The target is the putative ribosomal RNA large subunit methyltransferase H from Methanoregula boonei.

Target sequence: MQVRIIAVGKIKERFLSEGIAEYTKRLSPYLKLSIVEIPEEHRGTRAPAGQEELAKEKEGGRILAAIPERAYVVALDLRGTEISSIELAARMHDWQLAGTNTIAFVIGGDLGLSDAVINRAAFRLSLSPLTFTHPMARLILVEQLYRACRINSGEPYHK

Starting nanobody, numbered sequentially along the chain: QVQLQESGGGLVQAGGSLRLSCAASGRTDSIVMMGWFRQAPGKEREFVATINWDSGRTYYTDSVKGRFTISRDNAKNTVYLQMNSLKPDDTAVYYCAAYAAIPTTPTNGKIEDYWGQGTQVTVSS

In silico complex, binder last:
């Protein structure tokens, strides 16, 4: 199984990048993980409301370009469906059984996701009603992917 | 490192058709998607359509669905926008965009985007 994480923005803090790298390494026996960073669109501090929509659209184009063609797309969205770690593991297993070879997880920037990206998504996932920064959301996602792999393999990690 | 040249703009009556072309040159082997944006007078630039380079999968903004068709010729590194049933509201400068997937490490990458200078489309009533 191949997984791509498509995430808007850069990781500025070393502890976050090192944490993501650690779980990426732990995931290597279970899946092929790649991470594609999407540049944030710059906005002027006094920008009209329309400039936020343009920035979202430009980020959306870059996100669409990063999605593998036959990927099952999971968009991280606060208005999406909240699920447990056991449910995430079960869904990943079911996606494999349905013939899905590639899953793309999309993490938007501060403006959220464009309509084009949302329309491409097959599932909208909410990690929490709490708001996380995009670097923290990326770390949480790689940890939850590792947890799901341990659950599906019957290996100790999830209690 | 990717250069884009648009052509095919012009003046057309409402209900008419135009076909835009955008040829990519330079380091084109990393292009994964191309598309079109437009900017009407006094408005922000907005998304129109994109096409995935390998698969041909397309995405359109709602206002052009059913009227505009994006296509590509991989051999010529060229994307096209067939615009039918044109309306005065379609009057804008149309910009071509290309998106390249660039490896940054063995496991990571980024998307770079490149833009043309634009071609004017004017639809008269």
């Amino acid at each position: 199984m191949q997984v791509r994480i498509i995430a808007v923005g850069k990781i500025k803090e070393r502890f976050l990048s090192e944490g993501i790298a650690e779980y990426t390494k732990r995931l290597s026996p279970y899946l092929k993980l790649s991470i594609v960073e999407i540049p944030e669109e710059h906005r002027g501090t006094r920008a009209p409301a329309g400039q936020e929509e343009l920035a979202k659209e430009k980020e959306g184009g870059r996100i669409l370009a990063a999605i593998p063609e036959r990927a099952y797309v999971v968009a991280l969205d606060l208005r999406g469906t909240e699920i447990s770690s056991i449910e995430l593991a079960a869904r990943m297993h079911d996606w494999q059984l349905a013939g899905t070879n590639t899953i793309a997880f999309v993490i938007g920037g501060d403006l959220g996701l464009s309509d084009a990206v949302i329309n491409r998504a097959a599932f909208r996932l909410s990690l929490s009603p709490l708001t996380f920064t995009h670097p923290m959301a990326r770390l949480i996602l790689v940890e939850q992917l590792y947890r799901a792999c341990r659950i599906n393999s019957g290996e100790p990690y999830h209690k | 490192q990717v250069q884009l040249q648009e052509s095919g703009g012009g003046l057309v009556q409402a209900g008419g058709s135009l076909r835009l072309s955008c040829a990519a040159s330079g380091r084109t082997d990393s292009i994964v998607m191309m598309g079109w944006f437009r900017q009407a007078p006094g408005k922000e630039r907005e998304f129109v359509a994109t096409i995935n380079w390998d698969s041909g999968r397309t995405y359109y903004t709602d206002s052009v669905k059913g009227r505009f068709t994006i296509s590509r010729d991989n051999a010529k590194n060229t994307v096209y926008l067939q615009m039918n049933s044109l309306k005065p509201d379609d009057t804008a400068v149309y910009y071509c965009a290309a998106y390249a997937a660039i490896p940054t490490t063995p496991t990571n990458g980024k998307i770079e985007d490149y833009w043309g200078q634009g071609t004017q489309v004017t639809v008269s009533s």

Each mutation's effect is inferred from a prediction of the complex, so structures and outcomes alike are computed, not measured.

## Design 1: Ile111Ser

What happens when Ile111, in the binder's CDR3 loop, becomes serine?

Predicted binding is far weaker. Isoleucine nestles among target Val36, Ile38, Arg62, Ala65 and Ala66, whereas the serine design cannot be placed reliably. A small polar group probably leaves this largely nonpolar patch unfilled.

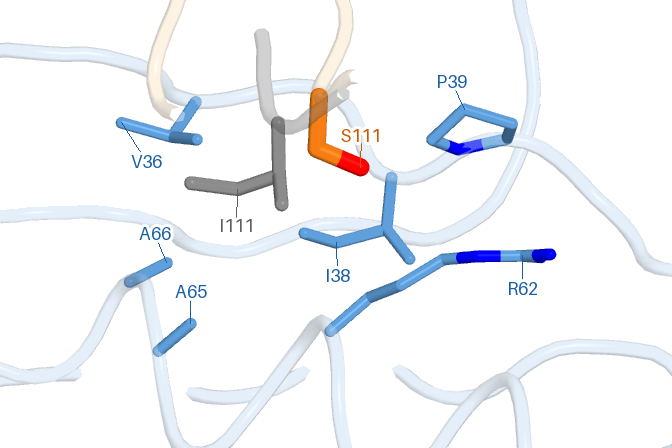
Ile111Ser overlaid on the earlier pose near target Val36, Ile38 and Ala65, with the old side chain gray, the new one orange and target residues blue. Here and below, any dashes link polar atoms that lie close in one sampled model; the text counts only contacts that most of the models share.

## Design 2: Ile111Arg

How does arginine fare at the same position?

Predicted affinity decreases sharply, and no dependable binding pose emerges. Arginine has ample length, but its charge likely suits neither the nonpolar patch nor neighboring target Arg62.

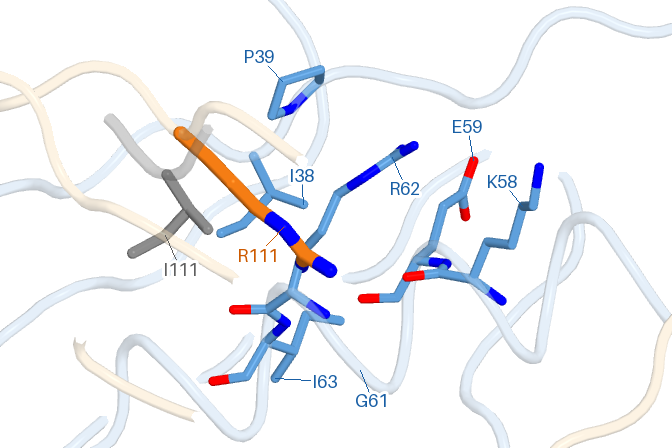
Ile111Arg overlaid on the earlier pose near target Ile38, Lys58 and Arg62.

## Design 3: Val32Ile

What does Val32Ile do in CDR1?

It reduces predicted binding. Both side chains touch target Ala65, and the binder's framework even gains contacts through Glu44 and Phe47, so the contacts do not explain the decline. The starting design remains the running best.

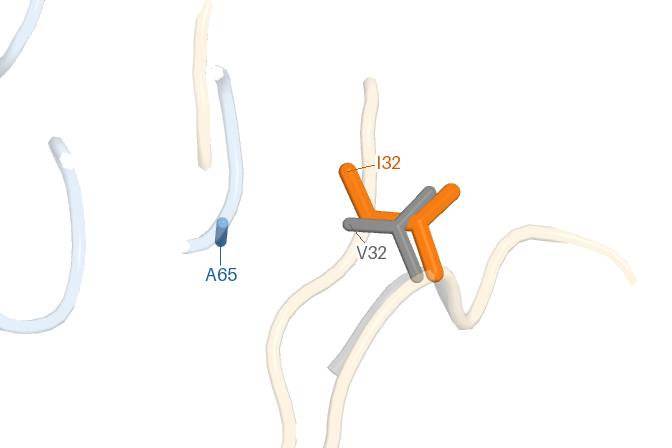
Val32Ile beside target Ala65.

## Design 4: Ala101Leu

What follows from Ala101Leu in CDR3?

Predicted binding is much stronger, and this design becomes the running best. Alanine has no consistent contact with the target, while leucine reaches Val36 on a target strand. Burying these two hydrophobic side chains against each other plausibly supplies the gain.

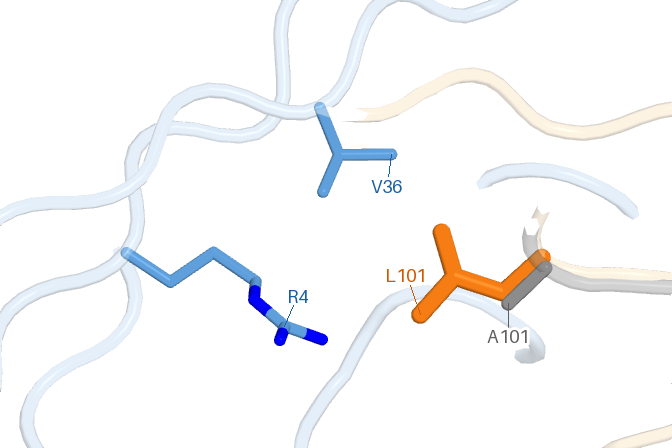
Ala101Leu with target Arg4 and Val36.

## Design 5: Ile111Leu

With Leu101 in place, does swapping the binder's Ile111 for its isomer leucine matter?

Predicted affinity decreases. Either residue makes a backbone hydrogen bond with target Glu37 and touches Ile38, Arg62, Ala65 and Ala66. Elsewhere, binder Met33 loses contact with target Leu64, and binder Glu44 with target Gly50, hinting that the different branching shifts how the nanobody sits.

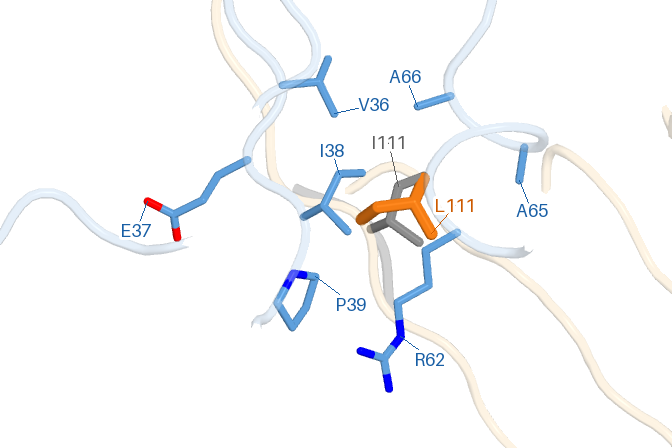
Ile111Leu among target Ile38, Arg62, Ala65 and Ala66.

## Design 6: Tyr99Pro

What is the effect of Tyr99Pro in CDR3?

Predicted binding is greatly reduced. Tyrosine lies against a target helix at Gly61, Arg62 and Ala65; with proline, the binder's placement is uncertain. Losing the broad aromatic ring is a likely cause, and proline may also distort the loop.

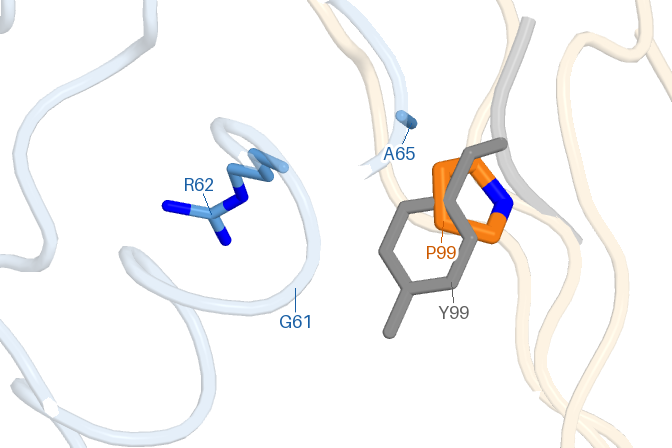
Tyr99Pro overlaid on the earlier pose beside target Gly61, Arg62 and Ala65.

## Design 7: Leu101Phe

What if the binder's Leu101 becomes phenylalanine?

Predicted binding is weaker. The ring still meets target Val36, and binder Phe47 gains a contact with target Ala116. No lost contact accounts for the result, though a flat, rigid ring may fit the valine less well than leucine does.

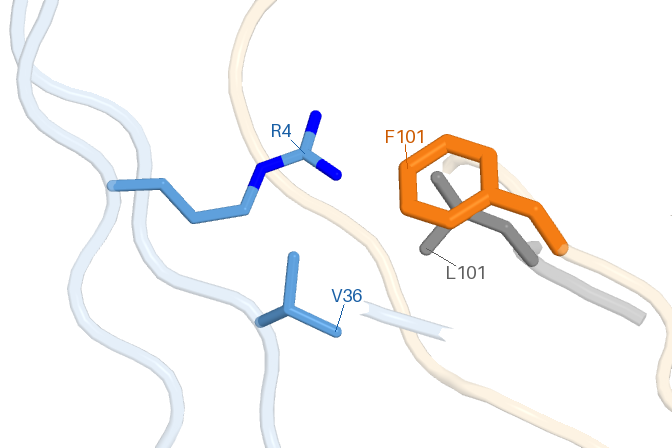
Leu101Phe with target Arg4 and Val36.

## Design 8: Lys110Thr

How does the design respond to Lys110Thr in CDR3?

Predicted affinity increases, and Thr110 joins Leu101 in the running best. Lysine rests against target Glu37 without forming a salt bridge, whereas threonine hydrogen-bonds to that residue's backbone. This short polar link may secure the loop to the strand, even though binder Ile111 loses its own backbone bond to Glu37.

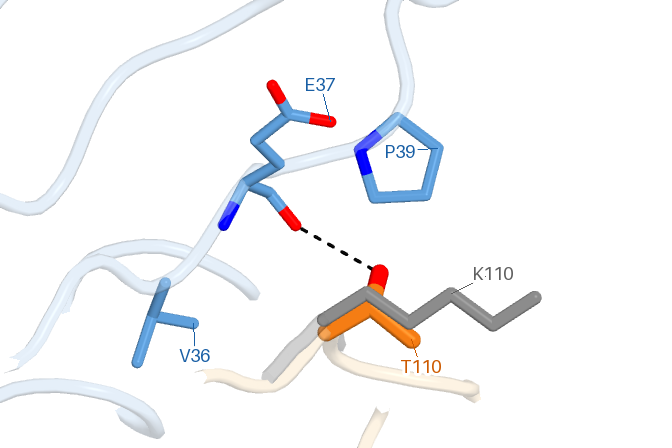
Lys110Thr with target Val36, Glu37 and Pro39.

## Design 9: Arg57Phe

What does Arg57Phe in CDR2 bring?

Predicted binding is essentially unchanged, and Arg57 stays. Arginine leans on target Arg120 despite their like charges. Phenylalanine removes that repulsion but only grazes Arg120. Meanwhile, binder Tyr59 gains a hydrogen bond to the backbone of target Ala116, and binder Met33 loses target Gly61. These changes may cancel out.

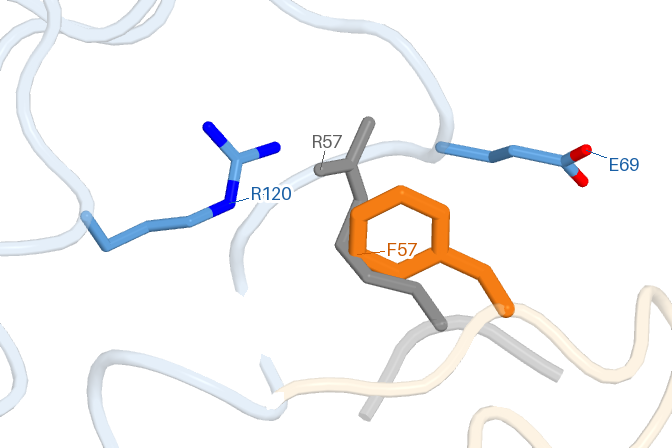
Arg57Phe with target Glu69 and Arg120.

## Design 10: Ser55Gly

What happens when Ser55Gly removes a CDR2 side chain?

Predicted binding is improved, so the running best takes on Gly55. Serine touches Glu69 in a target loop and bonds to it through its backbone. Glycine hardly meets Glu69, but binder Asn52 and the backbone of binder Arg57 now hydrogen-bond to it. CDR2 may settle more favorably around the glutamate.

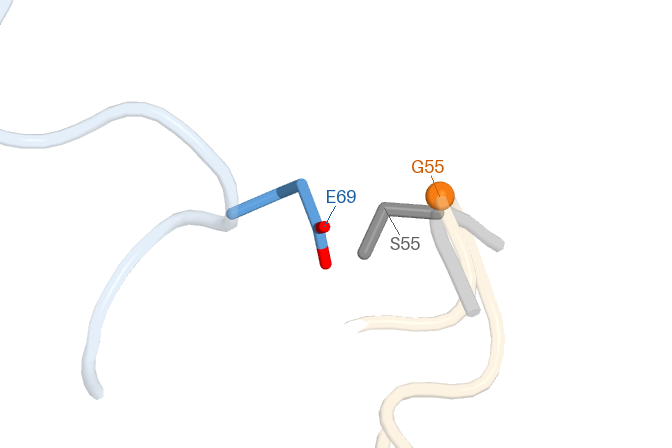
Ser55Gly beside target Glu69.

## Design 11: Gly109Asn

How does Gly109Asn in CDR3 compare with the running best?

It weakens predicted binding. The backbone bonds to target Ile35 and Glu37 persist, and asparagine adds a bond to the Ile35 backbone and a contact with target Val36. However, binder Asn108 loses its bond to Ile35 as binder Thr107 gains one, suggesting that the loop rearranges at some cost.

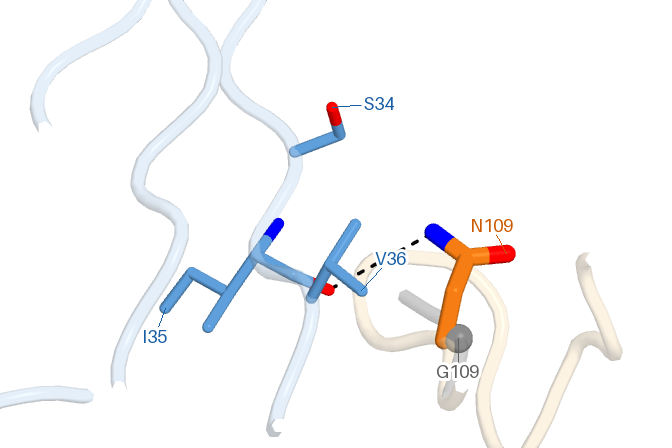
Gly109Asn with target Ser34, Ile35 and Val36.

## Design 12: Gly55Lys

What if the binder's Gly55 becomes lysine?

Predicted affinity stays about level, and glycine is kept. Lysine touches target Glu69 and bonds to it through its backbone, but also approaches the like-charged target Arg70, while binder Asn52 loses its Glu69 bond. Since a long residue does as well, small size alone cannot explain glycine's advantage over serine.

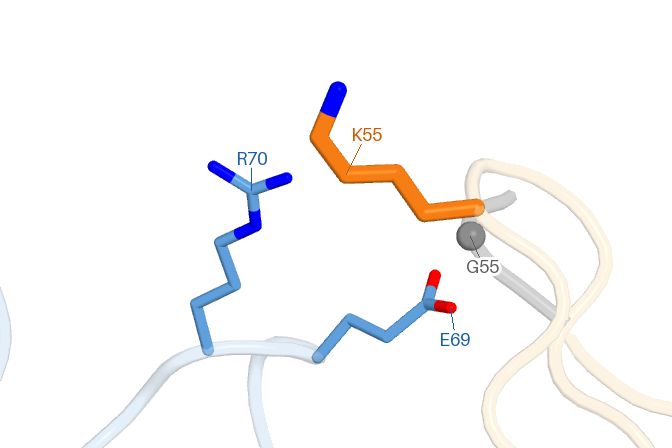
Gly55Lys with target Glu69 and Arg70.

## Design 13: Tyr99Asp

How does aspartate fare in place of the binder's Tyr99?

Predicted binding is far weaker, and the complex has no trustworthy arrangement. Aspartate could in principle pair with target Arg62, but like proline, it probably cannot replace the ring's coverage of target Gly61, Arg62 and Ala65.

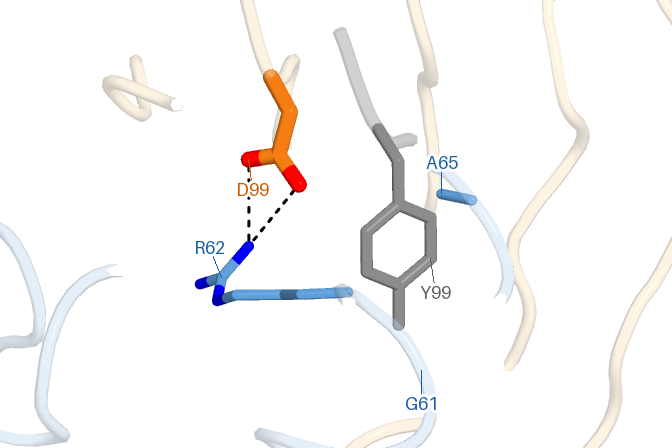
Tyr99Asp overlaid on the earlier pose beside target Gly61, Arg62 and Ala65.

## Design 14: Leu101Val

What comes of Leu101Val in CDR3?

The mutation decreases predicted affinity. Valine loses target Val36 and merely brushes target Ala65, while CDR2's bonds to target Glu69 reshuffle. Like alanine, valine seems too short to reach the strand.

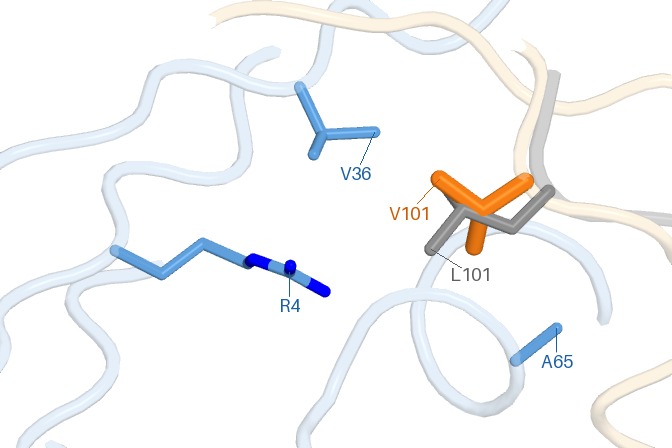
Leu101Val with target Arg4, Val36 and Ala65.

## Design 15: Gly56Tyr

Does Gly56Tyr in CDR2 make a difference?

Predicted binding is about the same, so the mutation is not kept. Glycine only skims target Glu69. Tyrosine bonds to it through the backbone, but its ring apparently finds nothing to rest on.

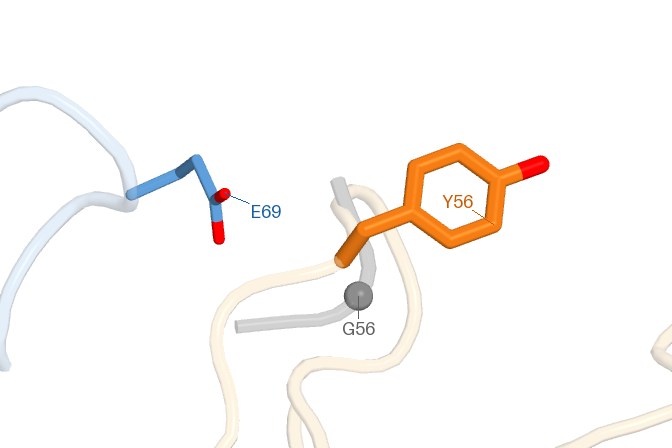
Gly56Tyr beside target Glu69.

## Design 16: Thr105Gly

What does Thr105Gly do in CDR3?

It leaves predicted binding practically unchanged, and Thr105 stays. Neither residue holds a lasting contact with the target. Nearby, binder Asn108 lets go of target Ile35 while binder Thr107 gains a backbone bond to it, apparently an even trade.

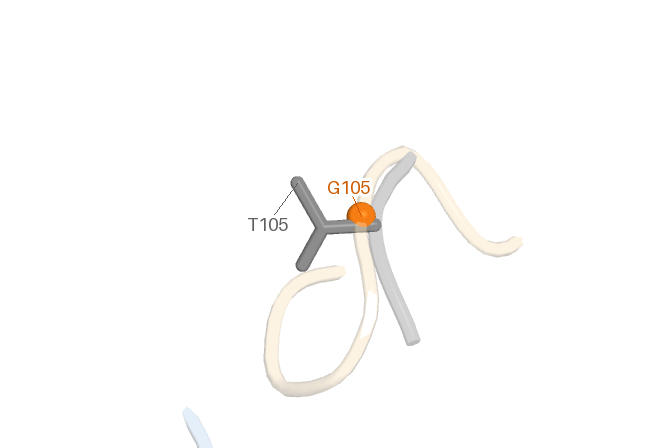
Thr105Gly, with no target residue close enough to be drawn.

## Design 17: Gly109Arg

What happens when the binder's Gly109 becomes arginine?

Predicted binding is reduced. Arginine keeps the backbone bonds to target Ile35 and Glu37 and touches Val36, but brings its positive charge near target Arg4. Binder Thr107 again replaces Asn108 at Ile35, though that exchange carries no evident cost with Thr105Gly. Since neutral asparagine also falls short here, the tight strand pairing may simply favor glycine.

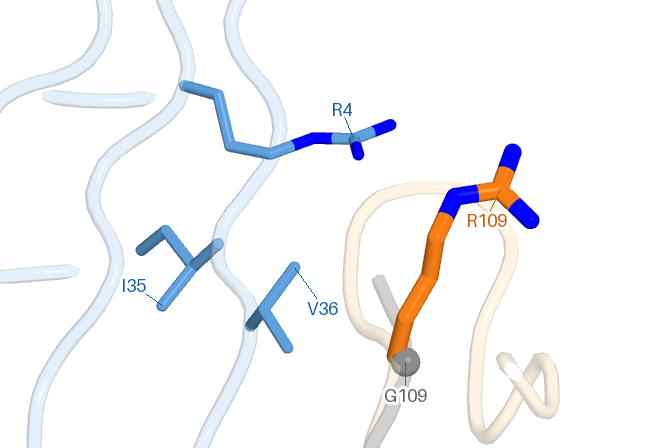
Gly109Arg with target Arg4, Ile35 and Val36.

## What the target wants

The overall best is Design 10, which carries Ala101Leu, Lys110Thr and Ser55Gly and has far stronger predicted binding than the start.

Its sequence: QVQLQESGGGLVQAGGSLRLSCAASGRTDSIVMMGWFRQAPGKEREFVATINWDGGRTYYTDSVKGRFTISRDNAKNTVYLQMNSLKPDDTAVYYCAAYALIPTTPTNGTIEDYWGQGTQVTVSS

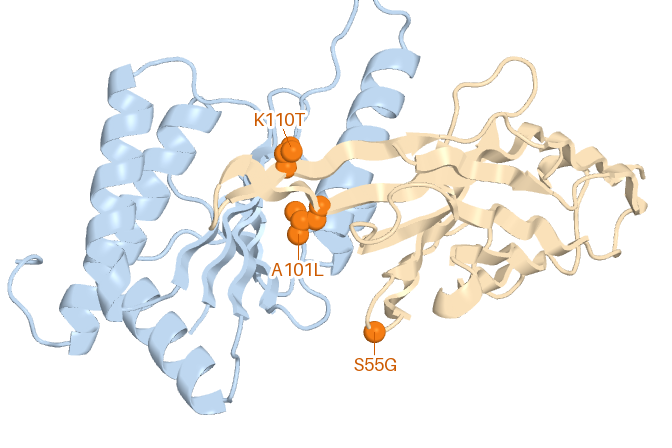
The whole final complex, with the target pale blue, the binder pale orange and side chains that differ from the start as orange spheres.

The predictions favor a CDR3 that spans the target's strand at Ile35 to Ile38 and its helix at Gly61 to Ala66. The binder's Ile111 sits between them, aromatic Tyr99 covers the helix, and Leu101 reaches target Val36. Along the strand, they favor glycine at binder position 109 for backbone pairing and threonine at 110 for a short hydrogen bond.

Around target Glu69, the modelled CDR2 is more tolerant: glycine or lysine serves at 55, and aromatic residues at 56 or 57 change little. Binder Met33, Tyr59 and Asp113, which forms a salt bridge with target Arg62, also line the interface, but their importance is untested.

Above all, the predictions argue against polar or charged replacements for the binder's Ile111 and against losing the ring at 99. They also disfavor adding a side chain at 109, and even conservative hydrophobic swaps: leucine at 111, isoleucine at 32, and valine or phenylalanine at 101.